Client: An isoleucine in a loop of my target, glutathione S-transferase 1-like from Drosophilinae, lies against aromatic rings of my 92-residue minibinder.

The target is: MGKITLYGIDGSPPVRSVLLTLKALNLPFEYKVVNLLAGEHMTPEFLKMNPLHTVPTLDDNGFYIGDSHAINAYLVSKYGKTDILYPQELQYRAIVDQRLFYNASVALPSLRAILKQVLFLNELNIPKEKIDALAEVYTTLELYLKDQTYVAGNMQTIADFHFISVITTATVFLEVDRSTYPKLAAWLERAKSLPYYEEANGKGVAGIIGLIKSKDPKIV

The starting binder is: KKYIFIAEDEEGEEYKVIITEKKAGDETVYNIEVFIKEDGEWEFLPQNPVLIKDLIDVDEDEEPTVEDLKEVARNFLKYVFKKNFKVKLLKQ

The predicted pose of the binder on its target:
């Protein structure tokens, strides 16, 4: 087994989706913290690994790859021993992929726009339409969960890890109201029951929520 | 609560299955850990928490029996490895 190094910071939702995957696979790895506020992702050394200068970045024995969705697909495919977290069956794989792309193109960017505004630009008046975008994500996930246990089917996949990290962070701006989103609320409780949940996700969520609350943003 | 099963596939390969009961809000989740024996040591395989209804046909309002959880282990192993297993309770 080669040396795996993850570059990131656990306040970042996409980094936490990779942490969840590494823990689910029980993979040993070195974790190197990248201080985004200090610009450590912009050094010439980091740019050689990932010219997009994003976290997470994975180094698998000299193989460099960014984007948490690509990283997680790679980790399961190479190290998973089974395909349960990223199924190979054609139609099931297509559903998982669709959930991953919805996360990458809609869910994560909707949250990231608010995080960037509050934490990096110090713009503390959040437009209601950005909250409405999060609510649309919650509604979509509620529909996916209507007749199944997880976001892509009845077994947990890497798609669930991507939504766990986004939704648990998003709750600081929009609660998962049990009467409005009963299936999503239940799904969150299932996520919190994972034995590695706190280490891989909960600790980082608590940290970034504390930072957000210290800024005292307002919805306008 | 924790249940330990030993399973054997059709070729005699030995697996250990640990099922841990956990509360998740108003639901009960069963965390399934699978280990395969390699060179005298147990190797961990990726785990997946499940709802019992996804693996066996039971009334969700009733407590599962040890025989129900044995069938959960068998059906989970069949789902993952696509083969049949003989399963026996080892300890709790």
């Amino acid at each position: 087994m080669g040396k795996i190094t993850l570059y990131g910071i656990d306040g970042s939702p996409p980094v936490r989706s990779v942490l969840l995957t590494l823990k689910a696979l029980n993979l040993p790895f070195e974790y190197k913290v990248v201080n985004l506020l200090a610009g450590e992702h912009m050094t010439p050394e980091f740019l050689k690994m990932n010219p997009l200068h994003t976290v997470p970045t994975l180094d698998d024995n000299g193989f460099y790859i960014g984007d948490s969705h690509a990283i997680n697909a790679y980790l399961v495919s190479k190290y998973g021993k089974t395909d349960i977290l990223y199924p190979q069956e054609l139609q099931y794989r297509a559903i998982v992929d669709q959930r991953l792309f919805y996360n990458a193109s809609v869910a994560l960017p909707s949250l990231r726009a608010i995080l960037k505004q509050v934490l990096f630009l110090n713009e503390l008046n959040i437009p209601k339409e950005k909250i409405d975008a999060l609510a649309e994500v919650y509604t979509t996930l509620e529909l996916y969960l209507k007749d199944q246990t997880y976001v892509a089917g009845n077994m947990q996949t890497i798609a669930d890890f991507h939504f766990i990290s986004v939704i648990t962070t998003a709750t600081v701006f929009l609660e998962v109201d049990r009467s409005t989103y009963p299936k999503l609320a239940a799904w969150l409780e299932r996520a919190k029951s994972l034995p590695y949940y706190e280490e891989a996700n909960g600790k980082g969520v608590a940290g970034i929520i504390g930072l957000i609350k210290s800024k005292d943003p307002k919805i306008v | 609560k924790k249940y330990i099963f030993i399973a054997e596939d059709e070729e005699g390969e030995e697996y250990k299955v640990i099922i841990t009961e956990k509360k998740a809000g108003d639901e009960t989740v069963y965390n399934i850990e699978v280990f395969i024996k390699e060179d005298g040591e147990w190797e961990f395989l990726p785990q997946n928490p499940v709802l019992i209804k996804d693996l066996i046909d039971v009334d969700e309002d009733e407590e599962p029996t040890v025989e129900d959880l044995k069938e959960v282990a068998r059906n989970f192993l069949k789902y993952v490895f696509k083969k049949n297993f003989k399963v026996k309770l080892l300890k709790q």

Consultant: That is target Ile84. The structures and verdicts here all come from computation, not measurement. Each mutant changes the binder and is compared with the current lead, initially your starting sequence.

Client: Leu51 rests on target Thr149, while Asp54 hydrogen-bonds to it and touches target Asn154. Is p.Leu51Ala + p.Asp54Trp an upgrade?

Consultant: No, a large predicted downgrade. Ala51 still reaches Thr149, and Trp54 meets target Asn154 and Met155, but the hydrogen bond is gone. Either substitution could be responsible.

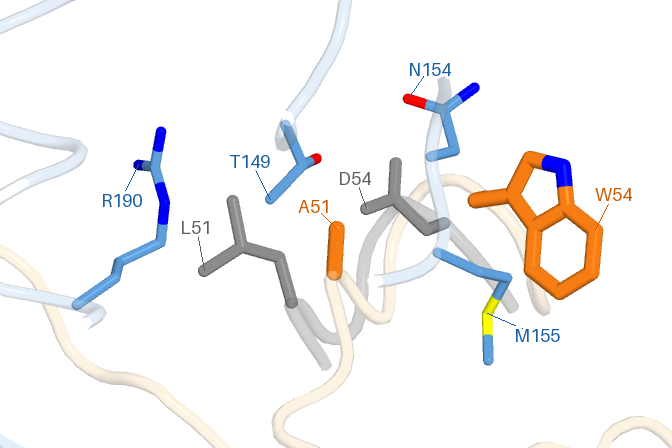
Substitutions p.Leu51Ala + p.Asp54Trp near target Thr149, Asn154 and Met155, with old side chains gray, new ones orange and target residues blue. Dashes in these pictures mark polar contacts in a single prediction; the description keeps to bonds found in a majority of the models.

Client: Beside Asp54, Leu55 contacts target Met155. Is p.Asp54Ala + p.Leu55Phe worth it?

Consultant: Probably not; predicted binding falls sharply. Phe55 keeps that contact, but Ala54 loses its hold, and binder Asn48 and Tyr79 leave target Ile84. Losing a polar anchor may contribute.

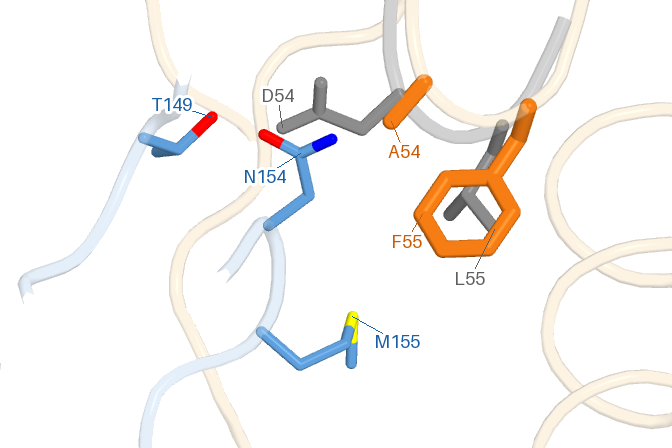
Substitutions p.Asp54Ala + p.Leu55Phe near target Thr149, Asn154 and Met155.

Client: Gln47 grazes target Ala24, Pro195 and Tyr196. What happens with p.Gln47Ile + p.Leu51Asn, which also changes the Thr149 contact?

Consultant: Binding likely drops steeply. No reliable binding arrangement emerges, so contacts cannot explain why.

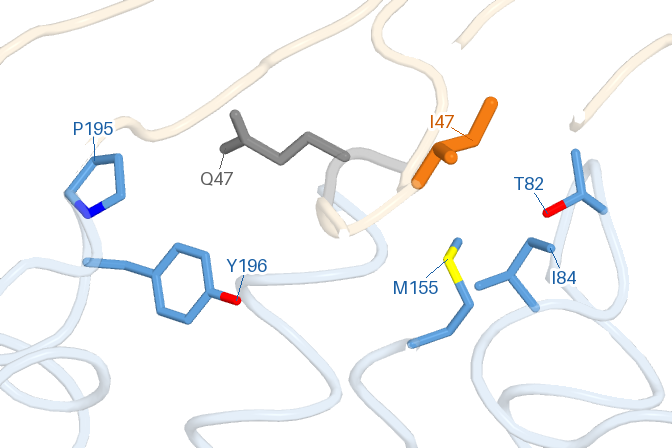
Substitution p.Gln47Ile near target Pro195 and Tyr196.

Client: Binder Lys23 brushes target Ser193. Is p.Lys23Ser + p.Asp54Glu an upgrade?

Consultant: No, a predicted downgrade. Ser23 stays peripheral, and Glu54 hydrogen-bonds to target Thr149 and Asn154. However, binder Asn48 loses target Ile84 and binder Pro49 loses target Gln156, so the longer acid may shift the fit.

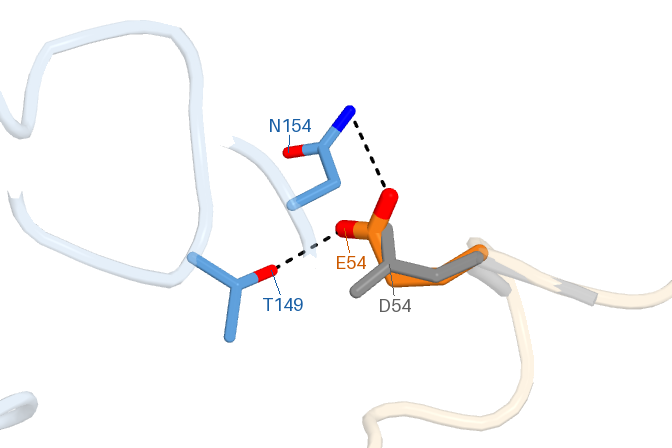
Substitution p.Asp54Glu beside target Thr149 and Asn154.

Client: Val29 skims target Arg190 and Ser193. Is p.Val29Ile + p.Gln47Phe worth trying?

Consultant: Probably not; binding is predicted to fall. Ile29 settles against Arg190, and Phe47 against target Leu194 and Pro195. These added contacts leave the decline unexplained.

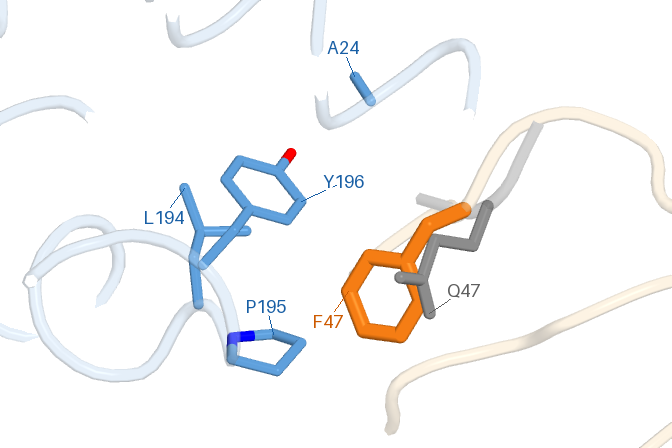
Substitution p.Gln47Phe near target Leu194 and Pro195.

Client: Glu27 forms a salt bridge with target Arg190, and Asn48 touches target Ile84. What happens with p.Glu27Val + p.Asn48Phe?

Consultant: Binding likely goes down. Both replacements touch the same partners, but valine cannot pair with arginine's charge, a plausible cost.

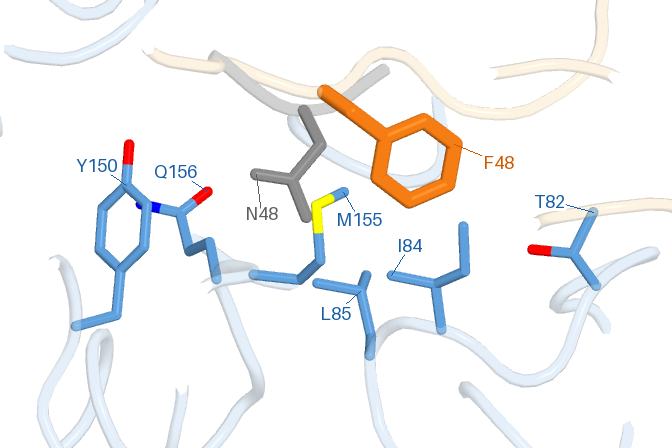
Substitution p.Asn48Phe near target Thr82, Ile84 and Met155.

Client: Asp61 has no stable partner, while Tyr79 lies on target Ile84 and Met155. Is p.Asp61Ser + p.Tyr79Ile an upgrade?

Consultant: No, a predicted sideways move, and it is not kept. Neither new residue holds the target, suggesting that the tyrosine's contacts are dispensable here.

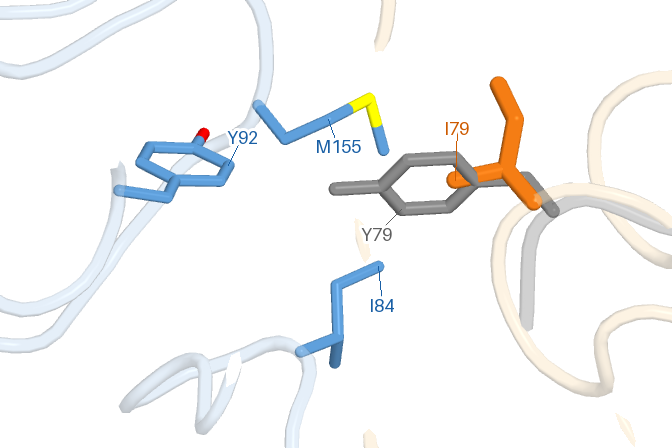
Substitution p.Tyr79Ile near target Ile84 and Met155.

Client: Phe81 rests on target Thr82. Is p.Val29Asn + p.Phe81Asn worth it?

Consultant: Probably not; a large loss is predicted, with no dependable docked structure. Both substitutions make hydrophobic positions polar, which might disturb the interface or the binder's fold.

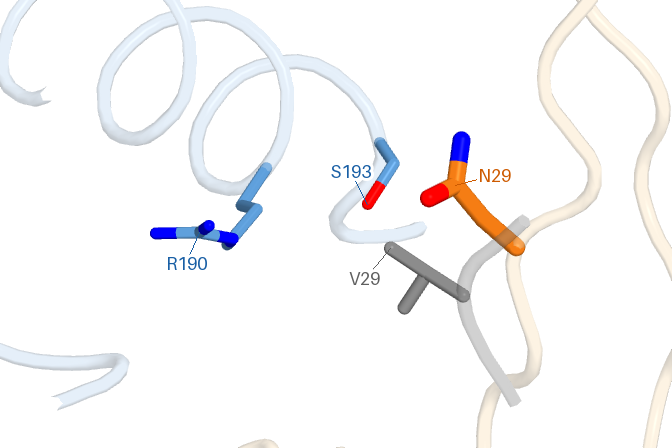
Substitution p.Val29Asn, overlaid on the earlier design's pose, near target Arg190 and Ser193.

Client: Binder Ala24 touches target Glu189. What happens with p.Ala24Asn + p.Phe81His?

Consultant: Binding likely falls a long way. The placement is again uncertain, so I cannot separate crowding at binder position 24 from losing the phenylalanine.

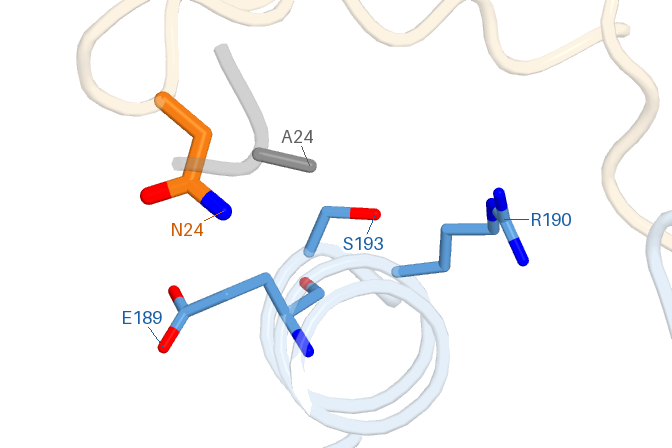
Substitution p.Ala24Asn, overlaid on the earlier design's pose, near target Glu189, Arg190 and Ser193.

Client: Asn31 only just reaches target Pro195. Is p.Asn31Arg + p.Leu51Asn an upgrade?

Consultant: No, a large predicted downgrade, without a trustworthy pose. Both mutants carrying Asn51 behave this way, which casts suspicion on it without isolating it.

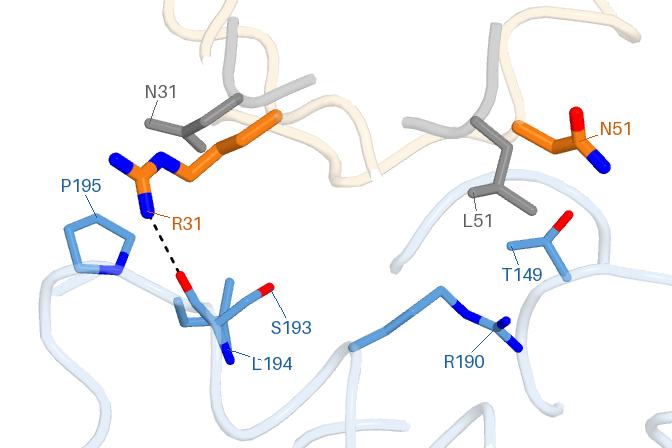
Substitutions p.Asn31Arg + p.Leu51Asn near target Thr149, Ser193 and Pro195.

Client: Val80 sits against target Thr82. Is p.Val80His worth it?

Consultant: Probably not; weaker binding is expected. His80 contacts target Ile84 instead. A compact hydrophobic side chain seems to fit this spot better than a polar ring.

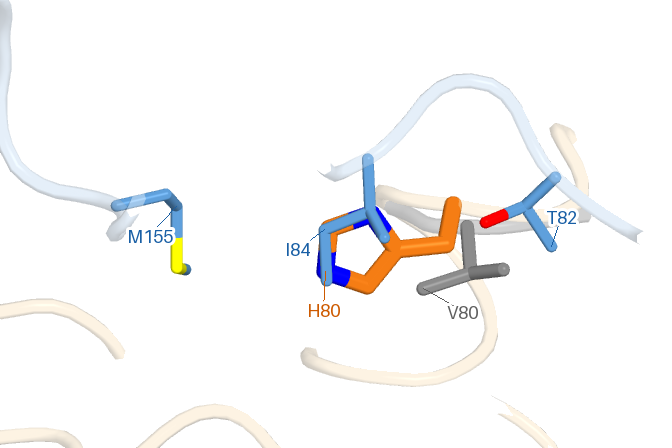
Substitution p.Val80His near target Thr82 and Ile84.

Client: Val50 lightly touches target Tyr150 and Met155. What happens with p.Val50Tyr + p.Asp54Leu?

Consultant: Binding likely plunges, and no convincing complex forms. Tyrosine adds bulk and leucine cannot hydrogen-bond through its side chain, but either explanation is conjecture.

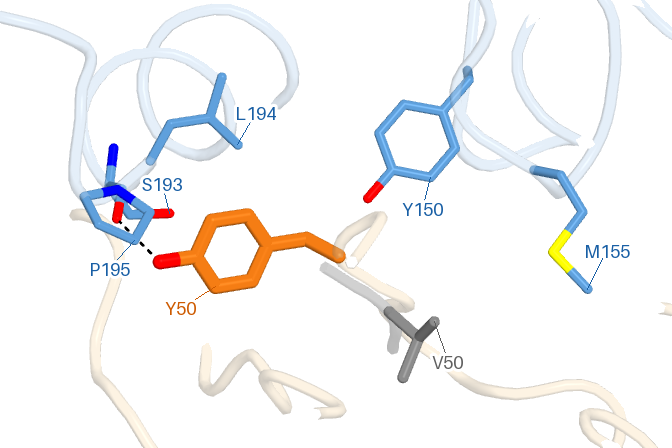
Substitution p.Val50Tyr near target Tyr150 and Met155.

Client: Phe44 leans on target Asn26. Is p.Phe44Asp + p.Phe81Leu an upgrade?

Consultant: No, a predicted downgrade. Asp44 hardly reaches Asn26, and Leu81 hardly reaches target Thr82. The broad rings probably cover surface that smaller side chains miss.

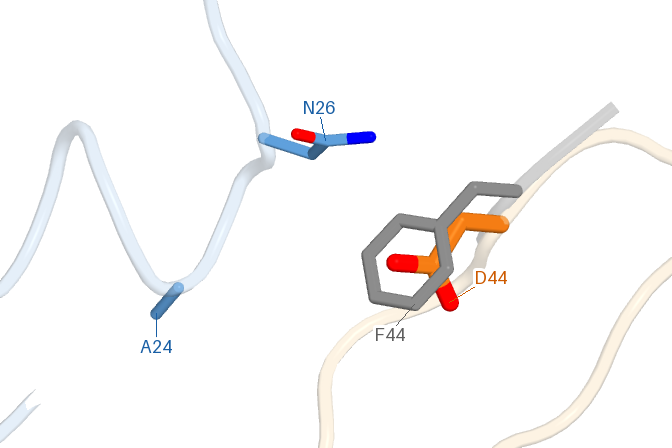
Substitution p.Phe44Asp near target Ala24 and Asn26.

Client: Leu45 lies against target Lys81. Is p.Leu45Met worth it?

Consultant: Not for binding; no change is expected, so the current lead stands. Methionine keeps the contact, and either side chain presumably suits lysine's hydrocarbon stem.

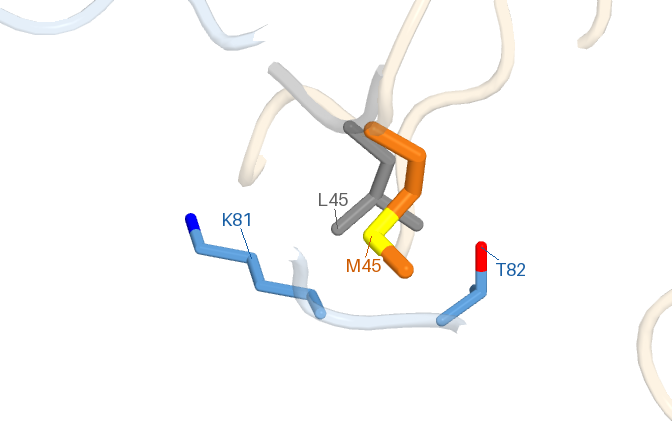
Substitution p.Leu45Met near target Lys81 and Thr82.

Client: Back to Gln47, near target Pro195, and Asp54, bonded to target Thr149. What happens with p.Gln47Tyr + p.Asp54Asn?

Consultant: Binding likely goes far down. Tyr47 rests on Pro195 and Asn54 keeps the hydrogen bond, so contacts offer little explanation. The lost charge or the added ring could matter.

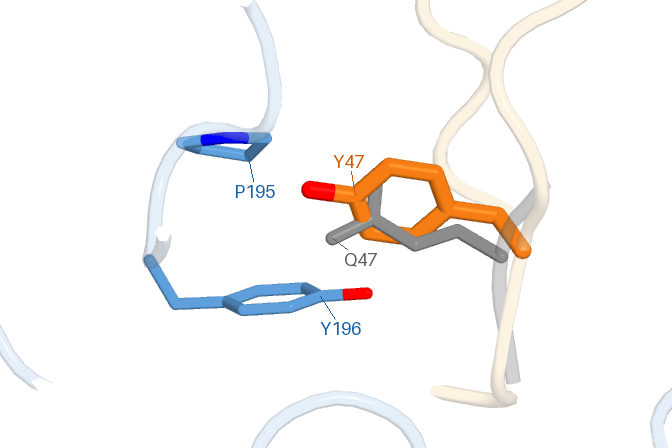
Substitution p.Gln47Tyr near target Pro195 and Tyr196.

Client: Asn31 grazes target Pro195, and Leu45 touches target Lys81. Is p.Asn31His + p.Leu45Met an upgrade?

Consultant: Yes, a predicted upgrade, and both substitutions enter the current lead. His31 hydrogen-bonds to target Ser193, including its backbone, and lies against it and target Leu194. Met45 adds target Thr82. Since p.Leu45Met alone is neutral, histidine probably drives the gain.

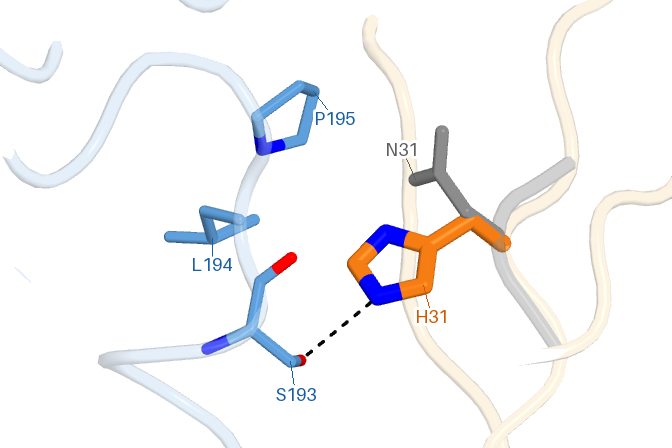
Substitution p.Asn31His near target Ser193, Leu194 and Pro195.

Client: With His31 now bonded to target Ser193, is p.His31Gln worth it?

Consultant: Probably not; binding is predicted to fall. Gln31 contacts target Pro195 but loses Ser193 and Leu194. Histidine's ring seems to combine bonding and packing better than either amide does.

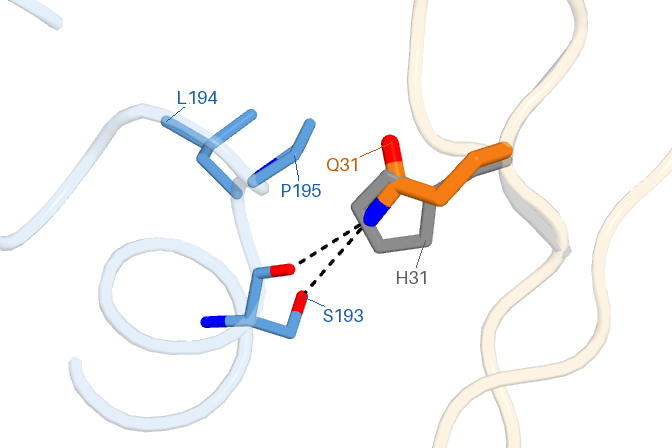
Substitution p.His31Gln near target Ser193, Leu194 and Pro195.

Client: In the current lead, Pro46 skims target Ala24, Leu25, Ile84 and Leu85. What happens with p.Pro46His?

Consultant: Binding likely goes up, and the substitution is kept. His46 hydrogen-bonds to target Thr82 and nestles against it and Ile84. Binder Gln47 gains a hydrogen bond to target Lys23's backbone, although binder Leu55 and Phe76 lose contacts. Histidine probably helps by reaching a polar partner that proline cannot.

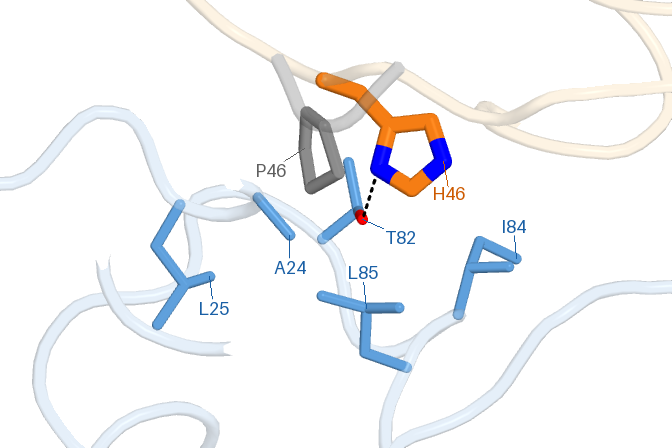
Substitution p.Pro46His near target Leu25, Thr82 and Ile84.

Client: Which design is best overall?

Consultant: The one carrying p.Asn31His + p.Leu45Met + p.Pro46His. Its interface is confidently modelled, and its predicted binding is far better than the start's.

Its sequence is: KKYIFIAEDEEGEEYKVIITEKKAGDETVYHIEVFIKEDGEWEFMHQNPVLIKDLIDVDEDEEPTVEDLKEVARNFLKYVFKKNFKVKLLKQ

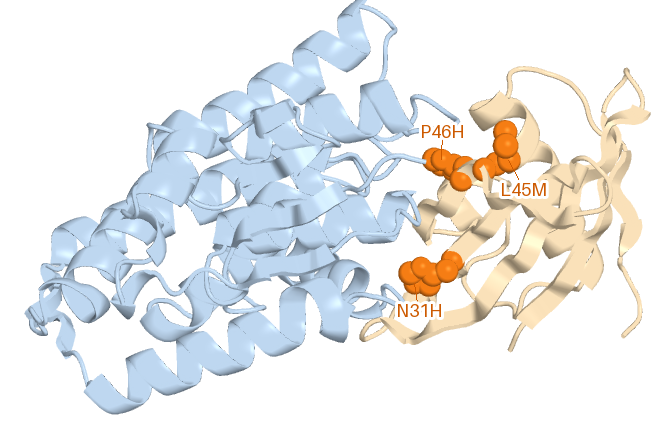
The final complex, with the target pale blue, the binder pale orange and side chains differing from the start as orange spheres.

Client: So what does this target want from a binder?

Consultant: The predictions favor histidine at binder positions 31 and 46. His46 engages target Thr82 and Ile84, while His31 sits by the target's Ser193 to Pro195 stretch, resting on Pro195 in the final model. Compact Val80 suits the Thr82 and Ile84 patch. Position 45 accepts leucine or methionine, and Tyr79 appears replaceable.

Binder Pro49, never varied, hydrogen-bonds through its backbone to target Tyr150. Evidence from paired substitutions, which is less certain, favors keeping acidic Glu27 against target Arg190, short acidic Asp54 and hydrophobic Leu51 against target Thr149, and aromatic Phe44 and Phe81 against target Asn26 and Thr82, respectively.

The predictions discourage histidine at binder position 80 and, more tentatively, asparagine at 51 or hydrophobic bulk at 47, where glutamine ends up bonding to the backbone of target Lys23 and Ala24. They favor side chains that can both pack and hydrogen-bond at the right spot over added contact alone.